User: The target is a DUF721 domain-containing protein from unclassified Candidatus Peregrinibacteria.

Target sequence: MTKAANRYGVGKEIQAVKICHDFSQMIPVLFYDKETPEKYIKPAYFKKDMLVIEVESPAWAQEIIMRKPQIIDEMNKKAGRQIIKSLRTQLR

Starting minibinder sequence: SAMELVQQLRDLARQPHREKQRLIEQAERAARRARKRGGRALRRAKARHRRRMARLRNAYDARFNPRFAELLRVAQEEAREEELRNN

A model of the two together, with the target as the first chain:
């Protein structure tokens, strides 16, 4: 692997960490109608324009899925550009 | 290296905050007690929990976010310097 390829990968990793951090900060805002959303929802990773979200239960996965367009829109507004294209959930 | 700083960023972003967990547990206990008394008491307990959580989130974010922002800045700078060194 070349050094140039390593630098390209580092930039993507930094972006991924920032996206996940931003999502964590947005959880209380995105789920303002829930009592303790941050207990059940955590970012897992960001890769290939997809944010993967770790949830505690299938019910929380459904909450994410029902709000997918809103979550993508709000996160991209926070980022200042259209960086997130898709969302997926996985169980913890 | 920049990748080592990326790993530090990941670790920092994932650390649980014990104060948030304690408040969540307190709010859950209050909600259970309010549920026994009926709907108005439950709505009031939920409103109190939301306000407490907002205050805790703000205080935690005020302490945490500068640390994350600085580490992010350093990681970005290191990545750029590594690129320049290899040209």
């Amino acid at each position: 692997m070349t050094k140039a390829a390593n630098r390209y990968g580092v930039g993507k990793e930094i972006q991924a960490v920032k996206i996940c951090h931003d999502f964590s900060q947005m959880i209380p805002v995105l789920f303002y109608d829930k009592e303790t959303p941050e207990k059940y929802i955590k970012p897992a990773y960001f890769k290939k324009d997809m944010l993967v979200i770790e949830v505690e239960s299938p019910a929380w996965a459904q909450e994410i899925i029902m709000r997918k367009p809103q979550i993508i829109d709000e996160m991209n507004k926070k980022a200042g550009r259209q960086i997130i294209k898709s969302l997926r959930t996985q169980l913890r | 290296s920049a990748m080592e700083l990326v790993q530090q960023l990941r670790d920092l972003a994932r650390q649980p905050h014990r104060e948030k967990q304690r408040l969540i547990e307190q709010a859950e206990r209050a909600a259970r007690r309010a549920r026994k008394r009926g709907g108005r008491a439950l709505r009031r307990a939920k409103a109190r929990h939301r306000r407490r959580m907002a205050r805790l989130r703000n205080a935690y974010d005020a302490r945490f976010n500068p640390r994350f922002a600085e580490l992010l800045r350093v990681a970005q700078e290191e990545a750029r310097e590594e690129e320049l060194r290899n040209n």

Advisor: All structures and binding effects here are computational predictions, with no experimental measurements behind them.

User: What does changing the binder's Val6 to Trp do to binding?

Advisor: It is predicted to weaken binding greatly. Val6, in the binder's first helix, rests against the target's Glu13 and Ile14. With tryptophan there, the binder cannot be placed reliably, which suggests the large ring does not fit where the compact valine does. The starting sequence remains the working design.

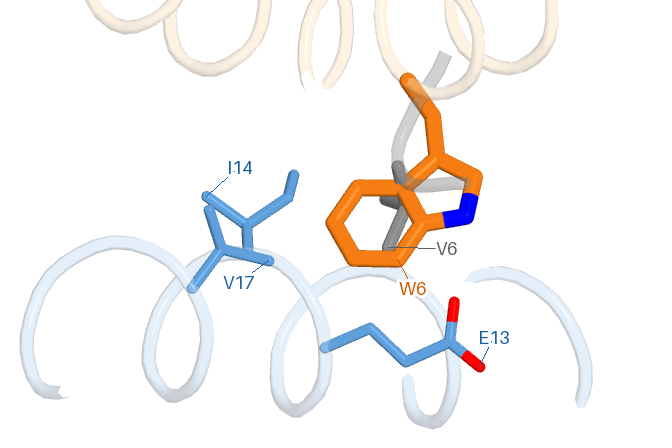
Val6 to Trp near target Glu13, Ile14 and Val17, with the old side chain gray, the new one orange and target residues blue. Dashes in these pictures mark polar contacts in a single prediction; a bond that most other predictions lack is treated as absent in the text.

User: In what direction, if any, would Glu28 to Ala move binding?

Advisor: Downward, in the prediction. Glu28, in the first helix, forms a salt bridge with the target's Lys39, whereas alanine only grazes target Glu35 and Thr36. Losing the charge pair is the likely cost, and Glu28 stays.

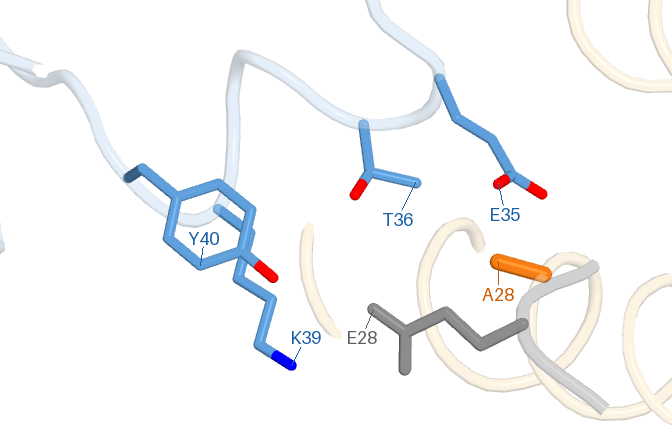
Glu28 to Ala beside target Glu35, Thr36, Lys39 and Tyr40.

User: Could you help me understand how Asn87 to Glu affects recognition of the target?

Advisor: Predicted recognition looks essentially the same. Asn87, at the binder's tail, just brushes the target's Arg7. Glutamate could in principle pair with that arginine but makes no lasting contact, perhaps because the chain end is mobile. The replacement is not kept.

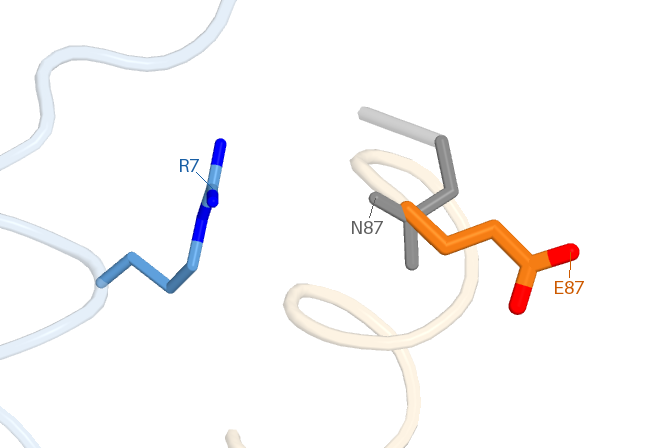
Asn87 to Glu with target Arg7.

User: What does Phe68 to Gln do to binding?

Advisor: It sharply weakens predicted binding. Phe68, in the second helix, lies against the target's Val17 and His21, and the mutant has no dependable bound arrangement. A polar amide is probably a poor substitute for a hydrophobic ring on this patch, so Phe68 stays.

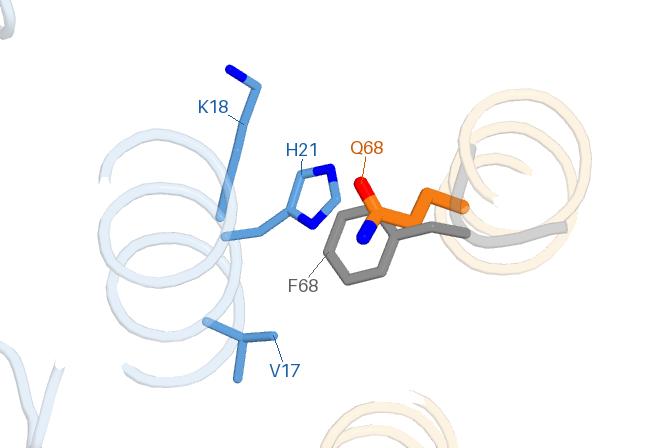
Phe68 to Gln, laid onto the earlier design's pose, with target Val17, Lys18 and His21.

User: Which way, if any, would His49 to Lys move binding?

Advisor: Predicted binding goes down. His49, in the second helix, sits against Glu35 and Thr36 in a target loop, while lysine instead makes a hydrogen bond to the backbone of target Lys34. That bond, made by a flexible side chain, apparently does not repay the lost ring packing. The working design is unchanged.

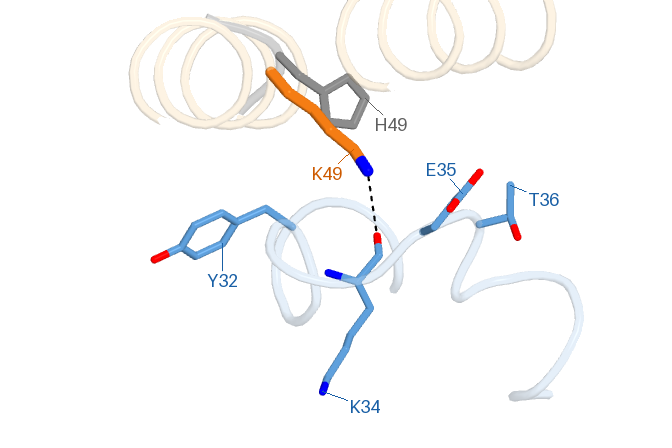
His49 to Lys, with the old binder laid onto the new pose, near target Tyr32, Lys34, Glu35 and Thr36.

User: I wonder how Pro66 to Val affects recognition.

Advisor: Predicted recognition improves greatly. Neither residue at this second-helix position holds a contact with the target, but the binder shifts its seating. Its Met53 now meets target Glu38, and its Arg57 gains packing and a backbone hydrogen bond with target Gln25. Meanwhile, binder Val6, His49 and Phe68 lose their contacts with target Ile14, Glu35 and His21, respectively.

Proline lacks the backbone NH that a helix uses for hydrogen bonding, so replacing it may let the helix settle into a shape that better matches the target. This mutant becomes the working design.

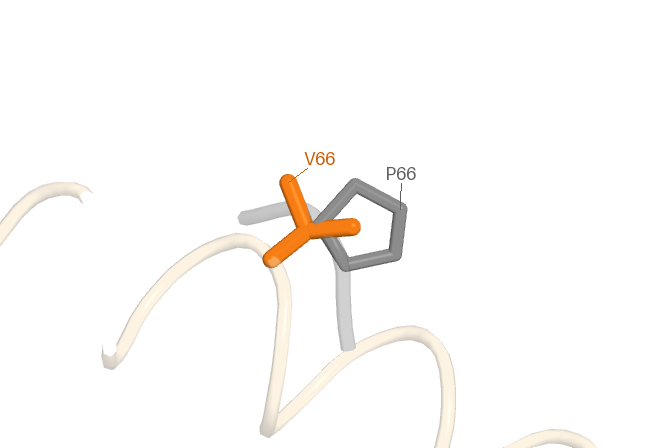
Pro66 to Val, with the old binder laid onto the new pose and no target residue close enough to draw.

User: What do Met3 to Lys and Gln76 to Glu together do to binding?

Advisor: They strengthen predicted binding. In the first helix, Met3 leans on the target's Val10 and Glu13, while lysine only skims Val10. In the second, Gln76 has no stable partner in the working design, while glutamate reaches target Thr2. That new contact may help, but the effects of the two replacements cannot be separated. Both join the working design.

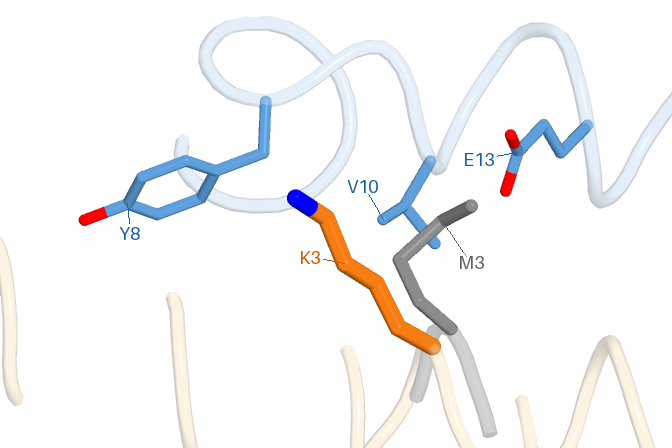
Met3 to Lys near target Tyr8, Val10 and Glu13.

User: In what direction, if any, would Phe64 to Ala move binding?

Advisor: Steeply downward, by the prediction. Phe64, in the second helix, covers the target's Val17, Lys18 and His21, and with alanine no trustworthy pose emerges. A methyl group probably leaves much of this central patch uncovered, so Phe64 stays.

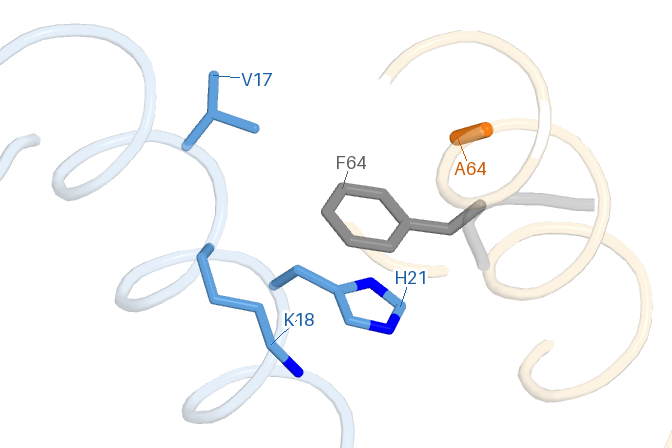
Phe64 to Ala, laid onto the earlier design's pose, with target Val17, Lys18 and His21.

User: How does Ala59 to Leu affect recognition of the target?

Advisor: Modelled recognition is about the same. Neither side chain at this second-helix position engages the target, so the added bulk seems to have nothing to bind. The binder's Tyr60 loses its contact with target His21 at no evident cost. The working design keeps Ala59.

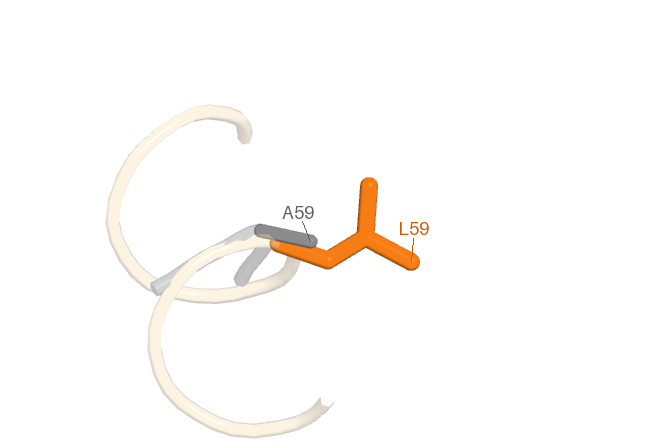
Ala59 to Leu, with no target residue close enough to draw.

User: What do Arg10 to Lys and Phe68 to Trp do to binding?

Advisor: Together they are predicted to weaken it. In the first helix, Lys10 preserves arginine's salt bridge to target Glu13 and adds packing against that residue and target Val17. Trp68 touches the target's Ile14 and Lys18, as Phe68 now does. However, binder Tyr60 and Asp61 both lose their packing against target His21. The larger ring might nudge the helix away, but neither replacement can be blamed alone. Neither is kept.

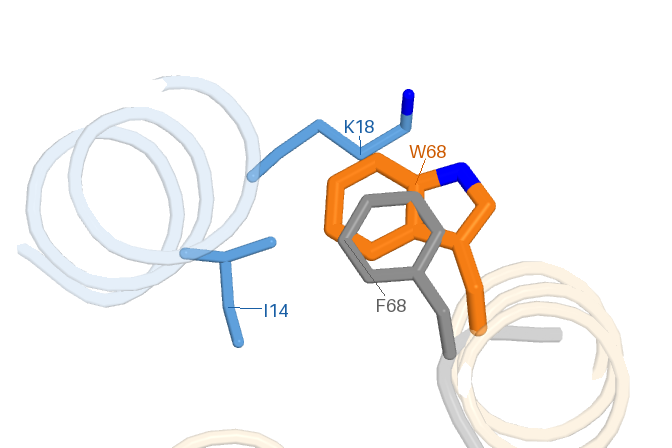
Phe68 to Trp with target Ile14 and Lys18.

User: Which way, if any, would Pro16 to Glu move binding?

Advisor: Upward, according to the prediction. Pro16, in the first helix, has no lasting target contact, and glutamate only brushes target Gln25. The gains appear farther along that helix: binder Lys20 and Ile24 settle against target Glu38, and binder Gln21 hydrogen bonds to its backbone, although binder Tyr60 leaves target His21. Removing proline may again let a helix present its other side chains better, though the added charge could also matter. Glu16 joins the working design.

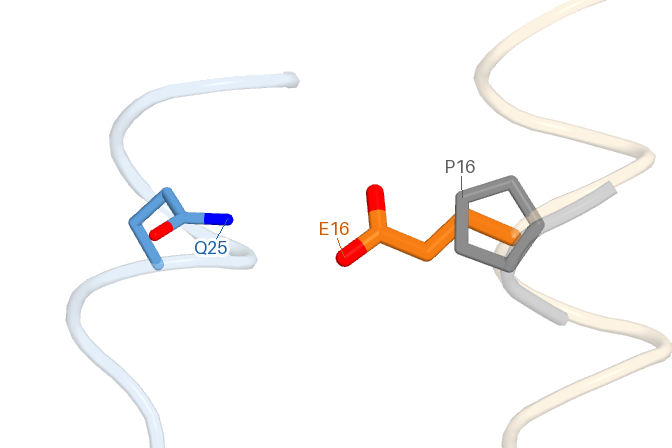
Pro16 to Glu near target Gln25.

User: Could you explain the effect of Phe68 to Leu on recognition?

Advisor: Predicted recognition is essentially unchanged. Leucine keeps the contact with target Lys18 and gives up the one with Ile14, while binder Leu72 picks up target Ile14 and binder Leu9 meets target Val17. Given the earlier glutamine result, hydrophobic character seems to matter more here than an aromatic ring. The working design retains Phe68.

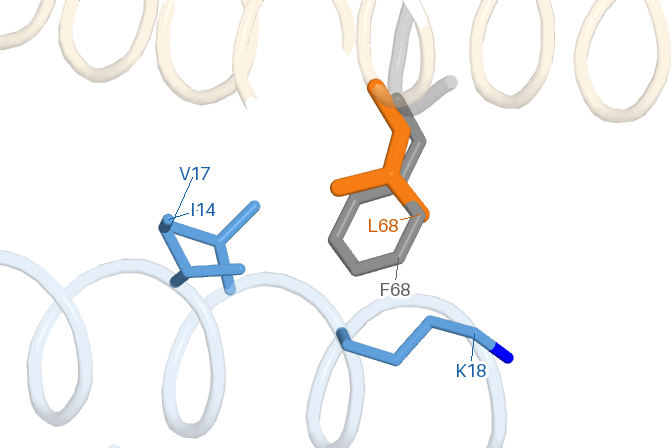
Phe68 to Leu with target Ile14, Val17 and Lys18.

User: What does combining Phe68 to Leu with Glu83 to Asn do to binding?

Advisor: Nothing notable; predicted binding holds steady. The packing around Leu68 rearranges as before. Glu83, late in the second helix, forms a salt bridge with target Arg7, whereas asparagine only grazes the target's Arg7 and Tyr8. Binder Glu76 also loses a hydrogen bond to target Thr2. These outlying polar contacts may contribute little because water competes for them. Neither replacement is carried forward.

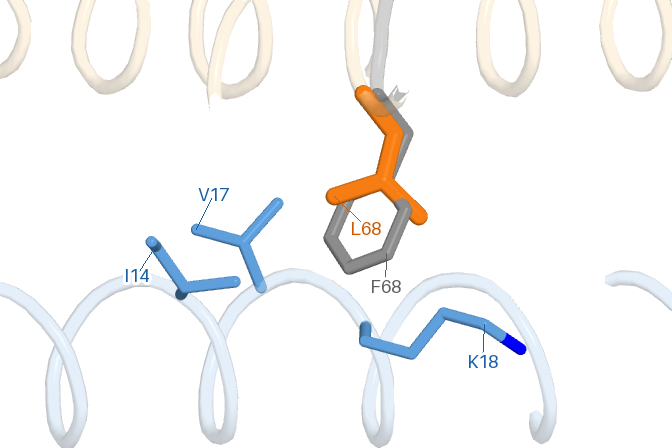
Phe68 to Leu in the double mutant, beside target Ile14, Val17 and Lys18.

User: In what direction, if any, would Gln21 to Leu move binding?

Advisor: In neither; computed binding stays put. Leucine's side chain cannot make this first-helix glutamine's hydrogen bond to the backbone of target Glu38, and only skims that residue and its neighbour Lys39. Binder Ile24 loses target Thr36, while binder Phe68 gains target Val17, so the changes may offset one another. Gln21 stays.

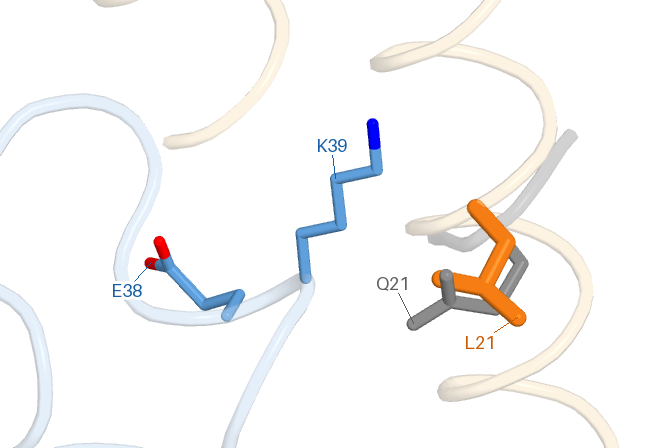
Gln21 to Leu beside target Glu38 and Lys39.

User: I wonder what Glu76 to Thr means for recognition.

Advisor: Recognition is expected to stay about the same. Glu76 rests on target Thr2 and hydrogen bonds to it, while the shorter threonine hardly reaches it. That contact appears dispensable, another reason not to assume it explains the earlier gain from the paired replacements. Glu76 is retained.

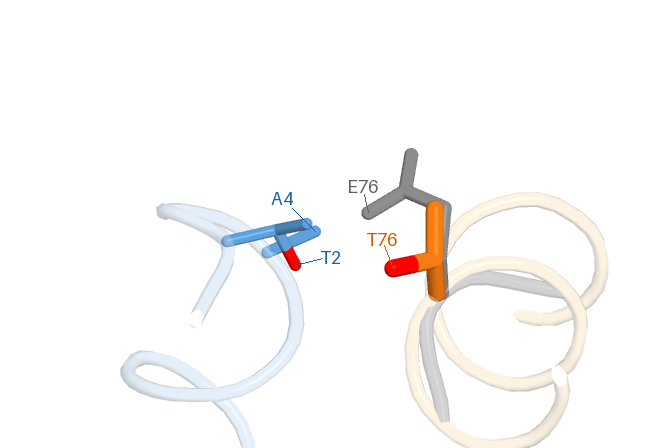
Glu76 to Thr near target Thr2 and Ala4.

User: What do His17 to Gln and Gln21 to Leu do to binding?

Advisor: Predicted binding holds steady. In the first helix, Gln17 lies against target Lys42 just as histidine does, suggesting the ring is unnecessary. Leu21 again gives up the backbone hydrogen bond to target Glu38 and only lightly touches target Lys39. Neither replacement is adopted.

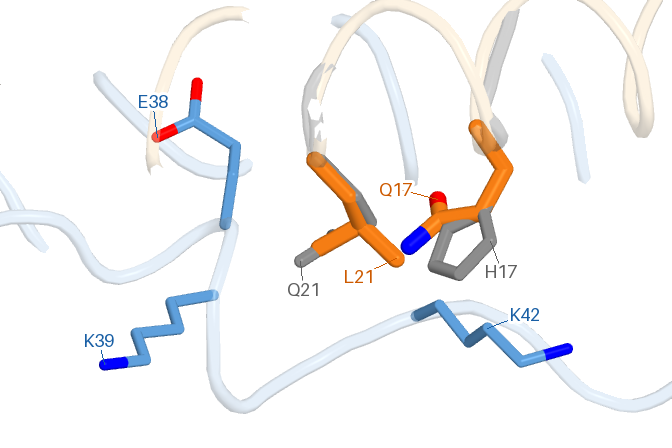
His17 to Gln and Gln21 to Leu with target Glu38, Lys39 and Lys42.

User: Which design comes out best overall?

Advisor: The working design carrying Met3 to Lys, Pro16 to Glu, Pro66 to Val and Gln76 to Glu. It is predicted to bind far better than the starting design, and its interface is modelled with confidence.

Final sequence: SAKELVQQLRDLARQEHREKQRLIEQAERAARRARKRGGRALRRAKARHRRRMARLRNAYDARFNVRFAELLRVAEEEAREEELRNN

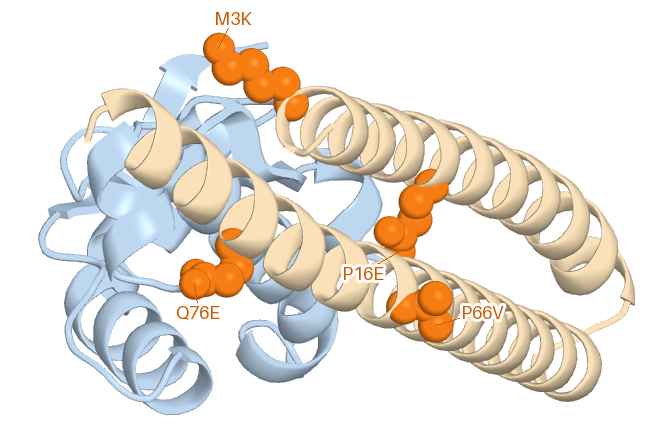
The whole final complex, with the target pale blue, the binder pale orange and side chains that differ from the start as orange spheres.

User: What does this target want from a binder?

Advisor: The predictions favor hydrophobic cover for the target helix bearing Ile14, Val17, Lys18 and His21. On the binder, that means a large side chain such as phenylalanine at 64 and phenylalanine or leucine at 68, with a compact valine at 6 beside target Glu13. As judged in the starting design, they also favor glutamate at 28 to pair with target Lys39, and histidine over lysine at 49.

They favor replacing the helical prolines too, with valine at 66 and glutamate at 16. Both bring other binder residues against target Glu38, probably by changing helix shape. Binder Arg57 and Asp61 contact the target around Gln25, though their individual importance is untested, while positions 17, 21, 59, 76, 83 and 87 tolerate the replacements tried.

The predictions argue most strongly against tryptophan at 6, alanine at 64 and glutamine at 68, and also against removing the charge at 28 or combining lysine at 10 with tryptophan at 68.